Designing a nanobody against DNA polymerase III subunit delta

A site that mixes nonpolar side chains with acidic ones poses a double problem: a binder must cover the greasy surface without stranding nearby carboxylates away from water or a polar partner. The target here, DNA polymerase III subunit delta from Halobacteria, presented such a site across its helices and loops. All structures and binding effects described below were computed, and none was measured.

Target sequence, possibly a single domain: MTQVTLAVAKELLDAAEQRATEIDVPMCIAVVDDGANLVAFRRMDGGLLGSVSIAQEKAYTAVALEDTTEALAEAARPDASLHGIQSDDGGRFVIYGGGIPITDGDVDGGAVVGAVGASSGTVEEDITVAQAGVDAFDA

Starting nanobody: EVQLVESGGGLVQPGRSLTLSCAASGFDVRSYVMGWYRQAPGKQRELVAAIVRRLIHYADSVKGRFTISRDNAKNSIYLQMNSLRPEDTALYYCAAHRLSDGDKMYWGQGTQVTVSS

Numbering runs sequentially along each chain and follows no antibody scheme. The nanobody began with most of its contacts in CDR2, the second of its three binding loops. Each variant was made from, and compared with, the best design up to that point, called the reference.

Variant 1. With R54K in CDR2 and L99S in CDR3, the nanobody was predicted to bind far more weakly. R54 had hydrogen-bonded to the backbone of target D34 and A64, while L99 had rested against target L65, D67 and A71. Serine plausibly offered too little nonpolar surface, but the variant could not be placed reliably, and neither mutation could be blamed alone.

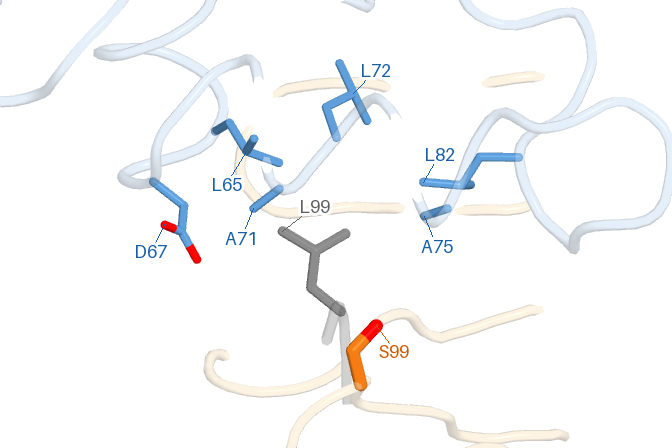
L99S, laid onto the reference pose, with the old side chain gray, the new one orange and target residues including L65, D67 and A71 blue. These views use one predicted model apiece and draw its polar contacts as dashes; the text counts only contacts that most of the models share.

Variant 2. L99M alone decreased predicted affinity. No dependable binding geometry emerged to show what became of leucine's contacts. Methionine is also nonpolar but is unbranched and more flexible, so the result suggested that shape mattered here as well as greasiness.

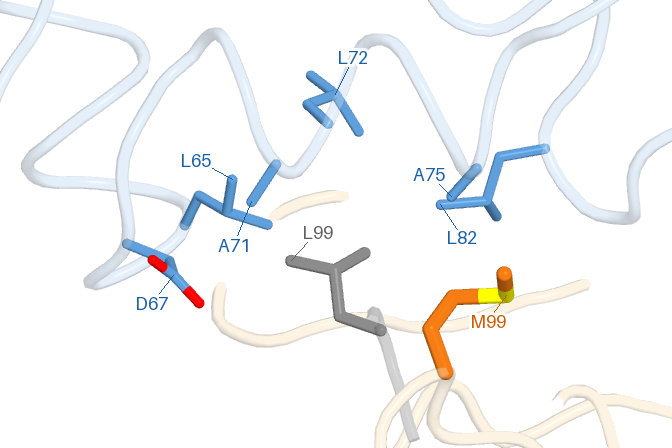
L99M, laid onto the reference pose, near target L65, D67 and A71.

Variant 3. H57Y, in CDR2, was computed to be strongly unfavorable. Histidine had lain against target G84, I85 and D88, hydrogen-bonding to D88 and the backbone of target H83. The variant's placement was uncertain, but the longer tyrosine probably could not reproduce that polar geometry.

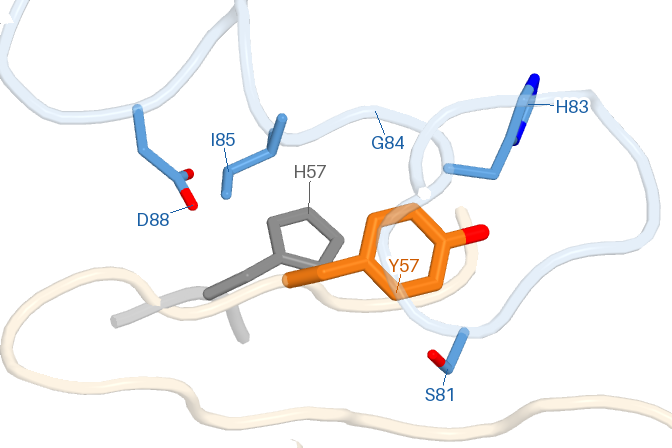
H57Y beside target H83, G84, I85 and D88.

Variant 4. The CDR2 mutation L55Y made binding much less likely, by the model. Leucine had nestled among target A64, L65, L72, I85 and F93, a wholly nonpolar group. A rigid ring tipped with a hydroxyl may have been too bulky or too polar there, though no reliable structure confirmed this.

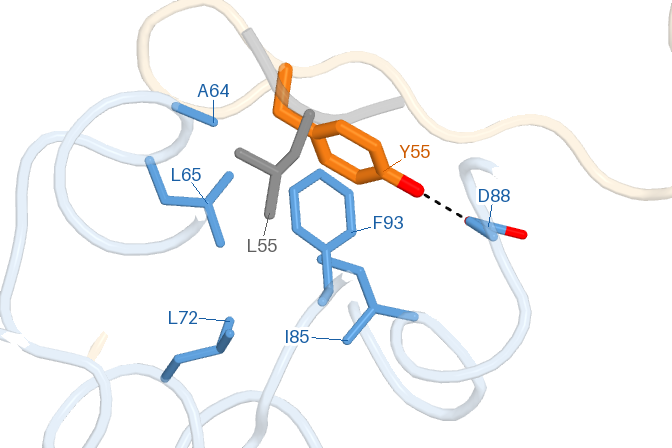
L55Y among target A64, L65, L72, I85 and F93.

Variant 5. Predicted affinity increased with G102P in CDR3. Glycine had made no lasting contact, whereas proline leaned on E74 and A75 in a target helix. Proline adds nonpolar surface and restricts the backbone, so it may also have lowered the cost of ordering the loop. This variant became the reference.

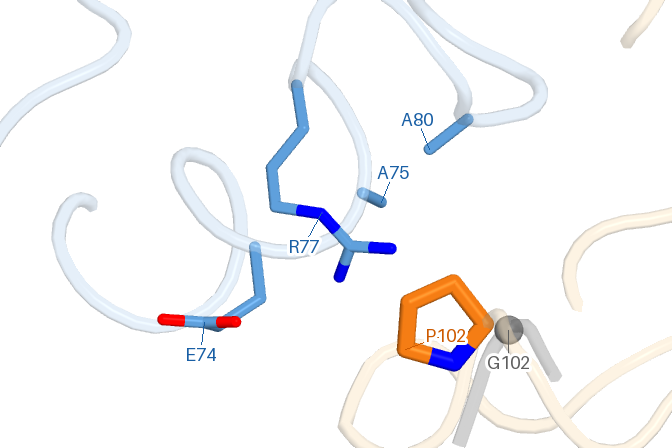
G102P near target E74, A75, R77 and A80.

Variant 6. Pairing V33H in CDR1 with L99V lowered predicted affinity sharply. V33 had touched target L82, and in the new reference L99 also reached target L72. Histidine may have crowded its nonpolar neighbor while the shorter valine fell short of the helix, but the complex was too uncertain to tell.

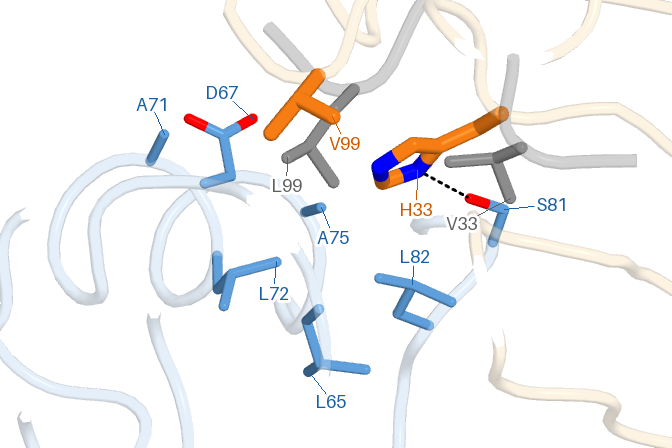
V33H and L99V with target L65, A71, L72 and L82.

Variant 7. The L99F variant was predicted to bind much more weakly. Phenylalanine kept leucine's partners and added target A75, yet binder L55 lost touch with target L72. The ring may have disturbed the neighboring fit, a reminder that a larger footprint need not mean better packing.

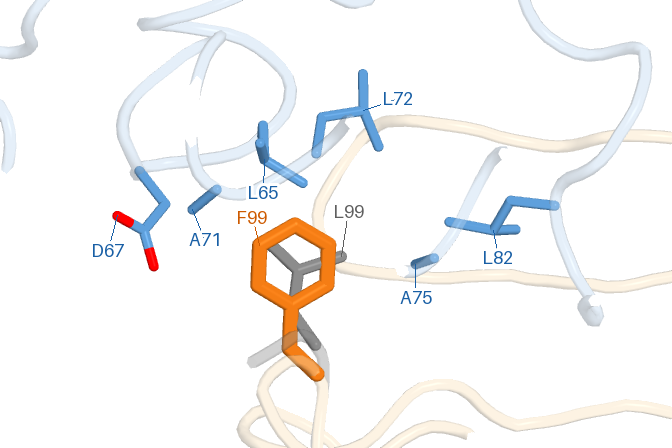
L99F against target L65, D67, A71, L72 and A75.

Variant 8. Together, R53I in CDR2 and L99Y were computed to be unfavorable. R53 had lain along target L65 and formed a salt bridge with target E66. The nanobody now sat differently, with I53 meeting target D67, P101 and T103, and Y99 meeting target T68, I100 and Q131. Either the lost charge or the added bulk could have prompted the move.

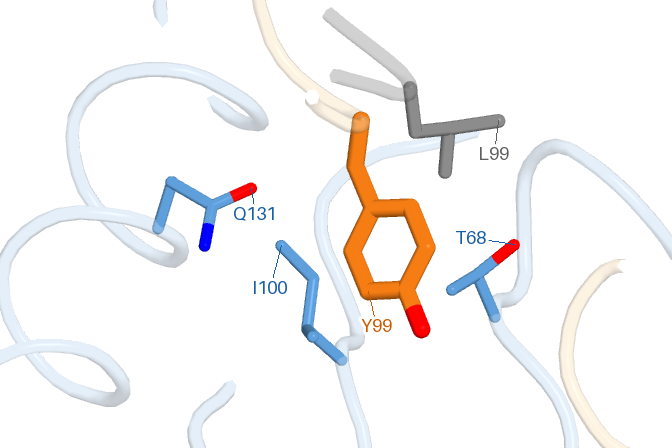
L99Y near target T68, I100 and Q131, with the reference binder laid onto the new pose.

Variant 9. By the model, H97L with L99R, both in CDR3, left the nanobody far less likely to bind. Leucine's side chain could not replace the hydrogen bond from H97 to target S81, and arginine brought a charge to a largely nonpolar patch. Both explanations remained tentative, since no trustworthy arrangement was found.

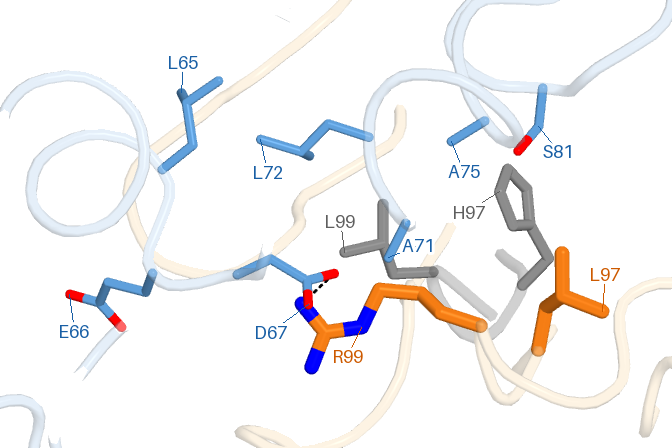
H97L and L99R with target L65, D67, L72 and S81.

Variant 10. With R53K and L55M, the nanobody was predicted to bind more tightly. Lysine preserved the salt bridge to target E66, and binder R54 now paired with E66 too. Methionine retained target A64, L65, I85 and F93 while letting go of L72. The added charge pairing or methionine's adaptability may have helped, but neither mutation was tested alone. Both were carried forward.

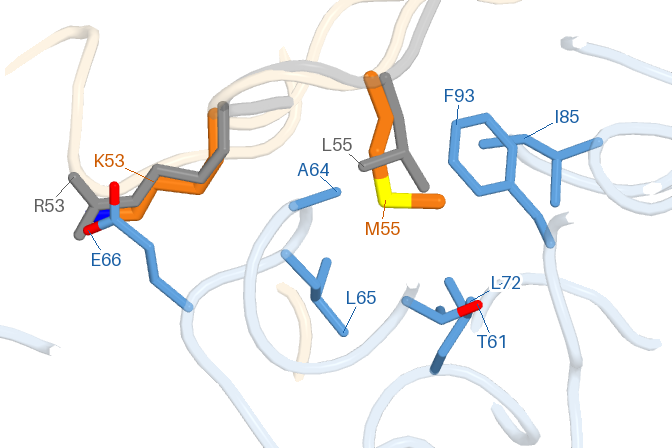
R53K and L55M with target A64, L65, E66, I85 and F93.

Variant 11. R54L decreased predicted affinity. The backbone hydrogen bond and packing with target A64 survived, but the hydrogen bond to target D34 and the salt bridge to E66 disappeared. Arginine's charged tip therefore seemed to contribute something that a nonpolar side chain could not.

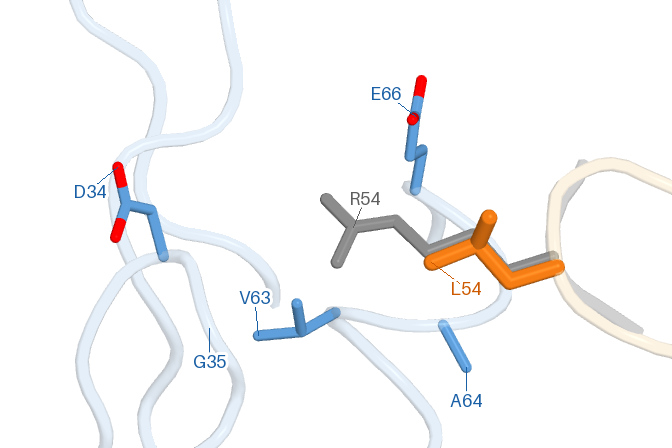
R54L beside target D34, A64 and E66.

Variant 12. The combination of H57N and L99M was computed to be highly unfavorable. Asparagine bonded to the backbone of target S81 and H83 but gave up D88. Methionine shifted from target D67 and A71 toward A75 and L82. New contacts elsewhere, including binder L47 against target S81, evidently did not compensate, and each mutation's share was unresolved.

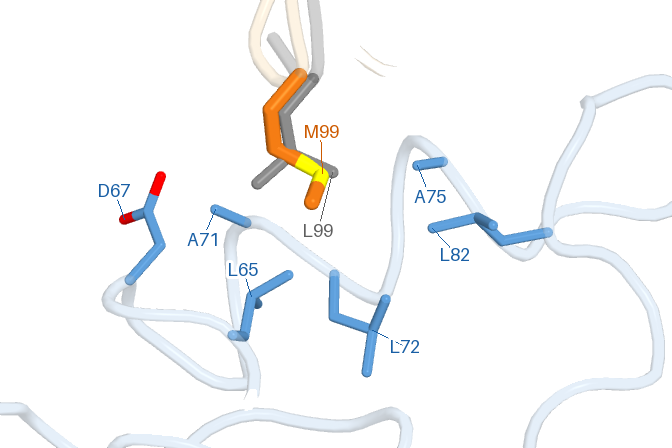
L99M among target L65, L72, A75 and L82.

Variant 13. Predicted affinity fell steeply with V33L. Leucine still touched target L82, while target L72 exchanged its contact with binder L99 for one with M55. The extra bulk may have nudged the loops out of position, although such modest contact changes did not explain so large a drop.

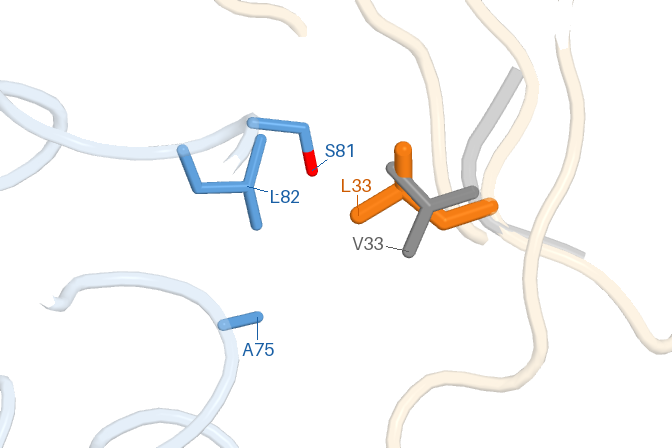
V33L near target A75, S81 and L82.

Variant 14. R54K on its own was predicted to weaken binding. Like leucine, lysine kept the contacts with target A64 but lost D34 and E66. Positive charge alone was apparently insufficient, pointing to the reach and hydrogen-bonding geometry of arginine's guanidinium group.

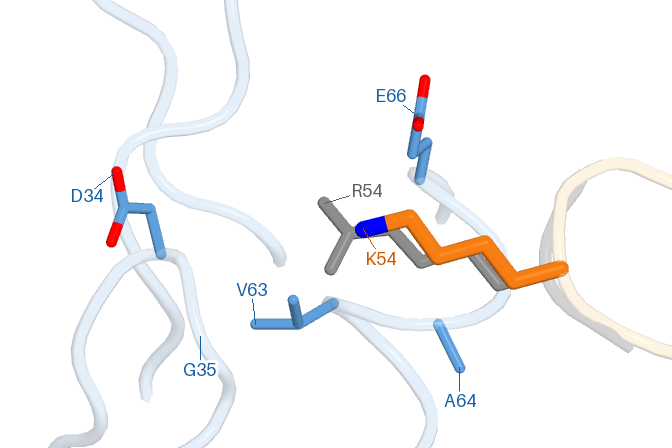
R54K beside target D34, A64 and E66.

Variant 15. I56K in CDR2 and S100R in CDR3 made binding more likely, by the model. Position 56 only grazed target D88, before and after. Serine had lacked a consistent partner, whereas R100 formed a salt bridge with target D67 and lay against A71. The contacts pointed to arginine without isolating it, and both mutations entered the reference.

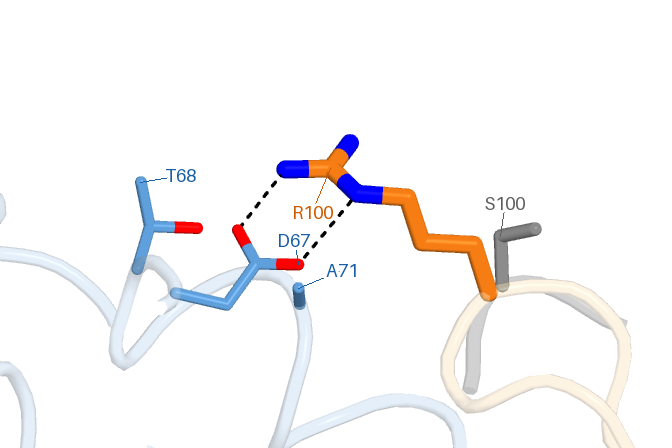
S100R with target D67, T68 and A71.

Variant 16. D28T, in CDR1, was computed to be favorable. Neither residue held a stable contact with the target, but nearby binder R30 gained a salt bridge to target E66. Removing a negative charge may have freed R30 or eased repulsion from the acidic surface. The mutation was kept.

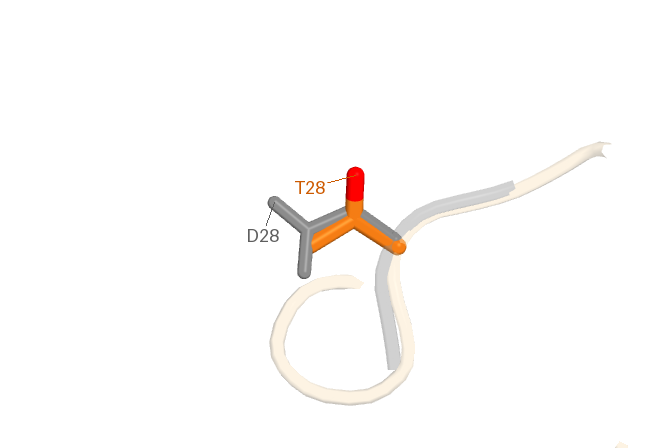
D28T, with no target residue close enough to be drawn.

Variant 16 was the best design overall and was predicted to bind far more tightly than the start. It carried D28T, R53K, L55M, I56K, S100R and G102P.

Final nanobody: EVQLVESGGGLVQPGRSLTLSCAASGFTVRSYVMGWYRQAPGKQRELVAAIVKRMKHYADSVKGRFTISRDNAKNSIYLQMNSLRPEDTALYYCAAHRLRDPDKMYWGQGTQVTVSS

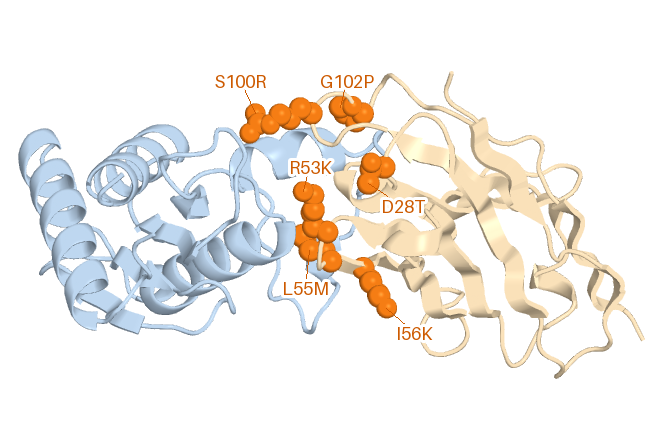
The final complex, with the target pale blue, the binder pale orange and side chains that differ from the start as orange spheres.

The predictions favored a closely fitted nonpolar center. On the binder, that meant methionine or leucine at 55 against target A64, L65, I85 and F93, leucine at 99 against target L65 and A71, and a compact valine at 33 against target L82. Proline at 102 extended the packing to target A75. Beside this center, the best designs kept H57 for its hydrogen bonds to target H83 and D88, and H97 for target S81, although H97 was never changed alone.

Around the edge, the predictions favored positive side chains facing the target's acids: binder R30, K53 and R54 at target E66, and binder R100 at target D67. Position 54 did best with arginine specifically, and position 28 did better with neutral threonine than with aspartate. The changes to avoid, by the model, were tyrosine at 55 or 57, extra bulk at 33, loss of arginine at 54, and replacement of L99, since every variant that altered it was predicted to bind more weakly.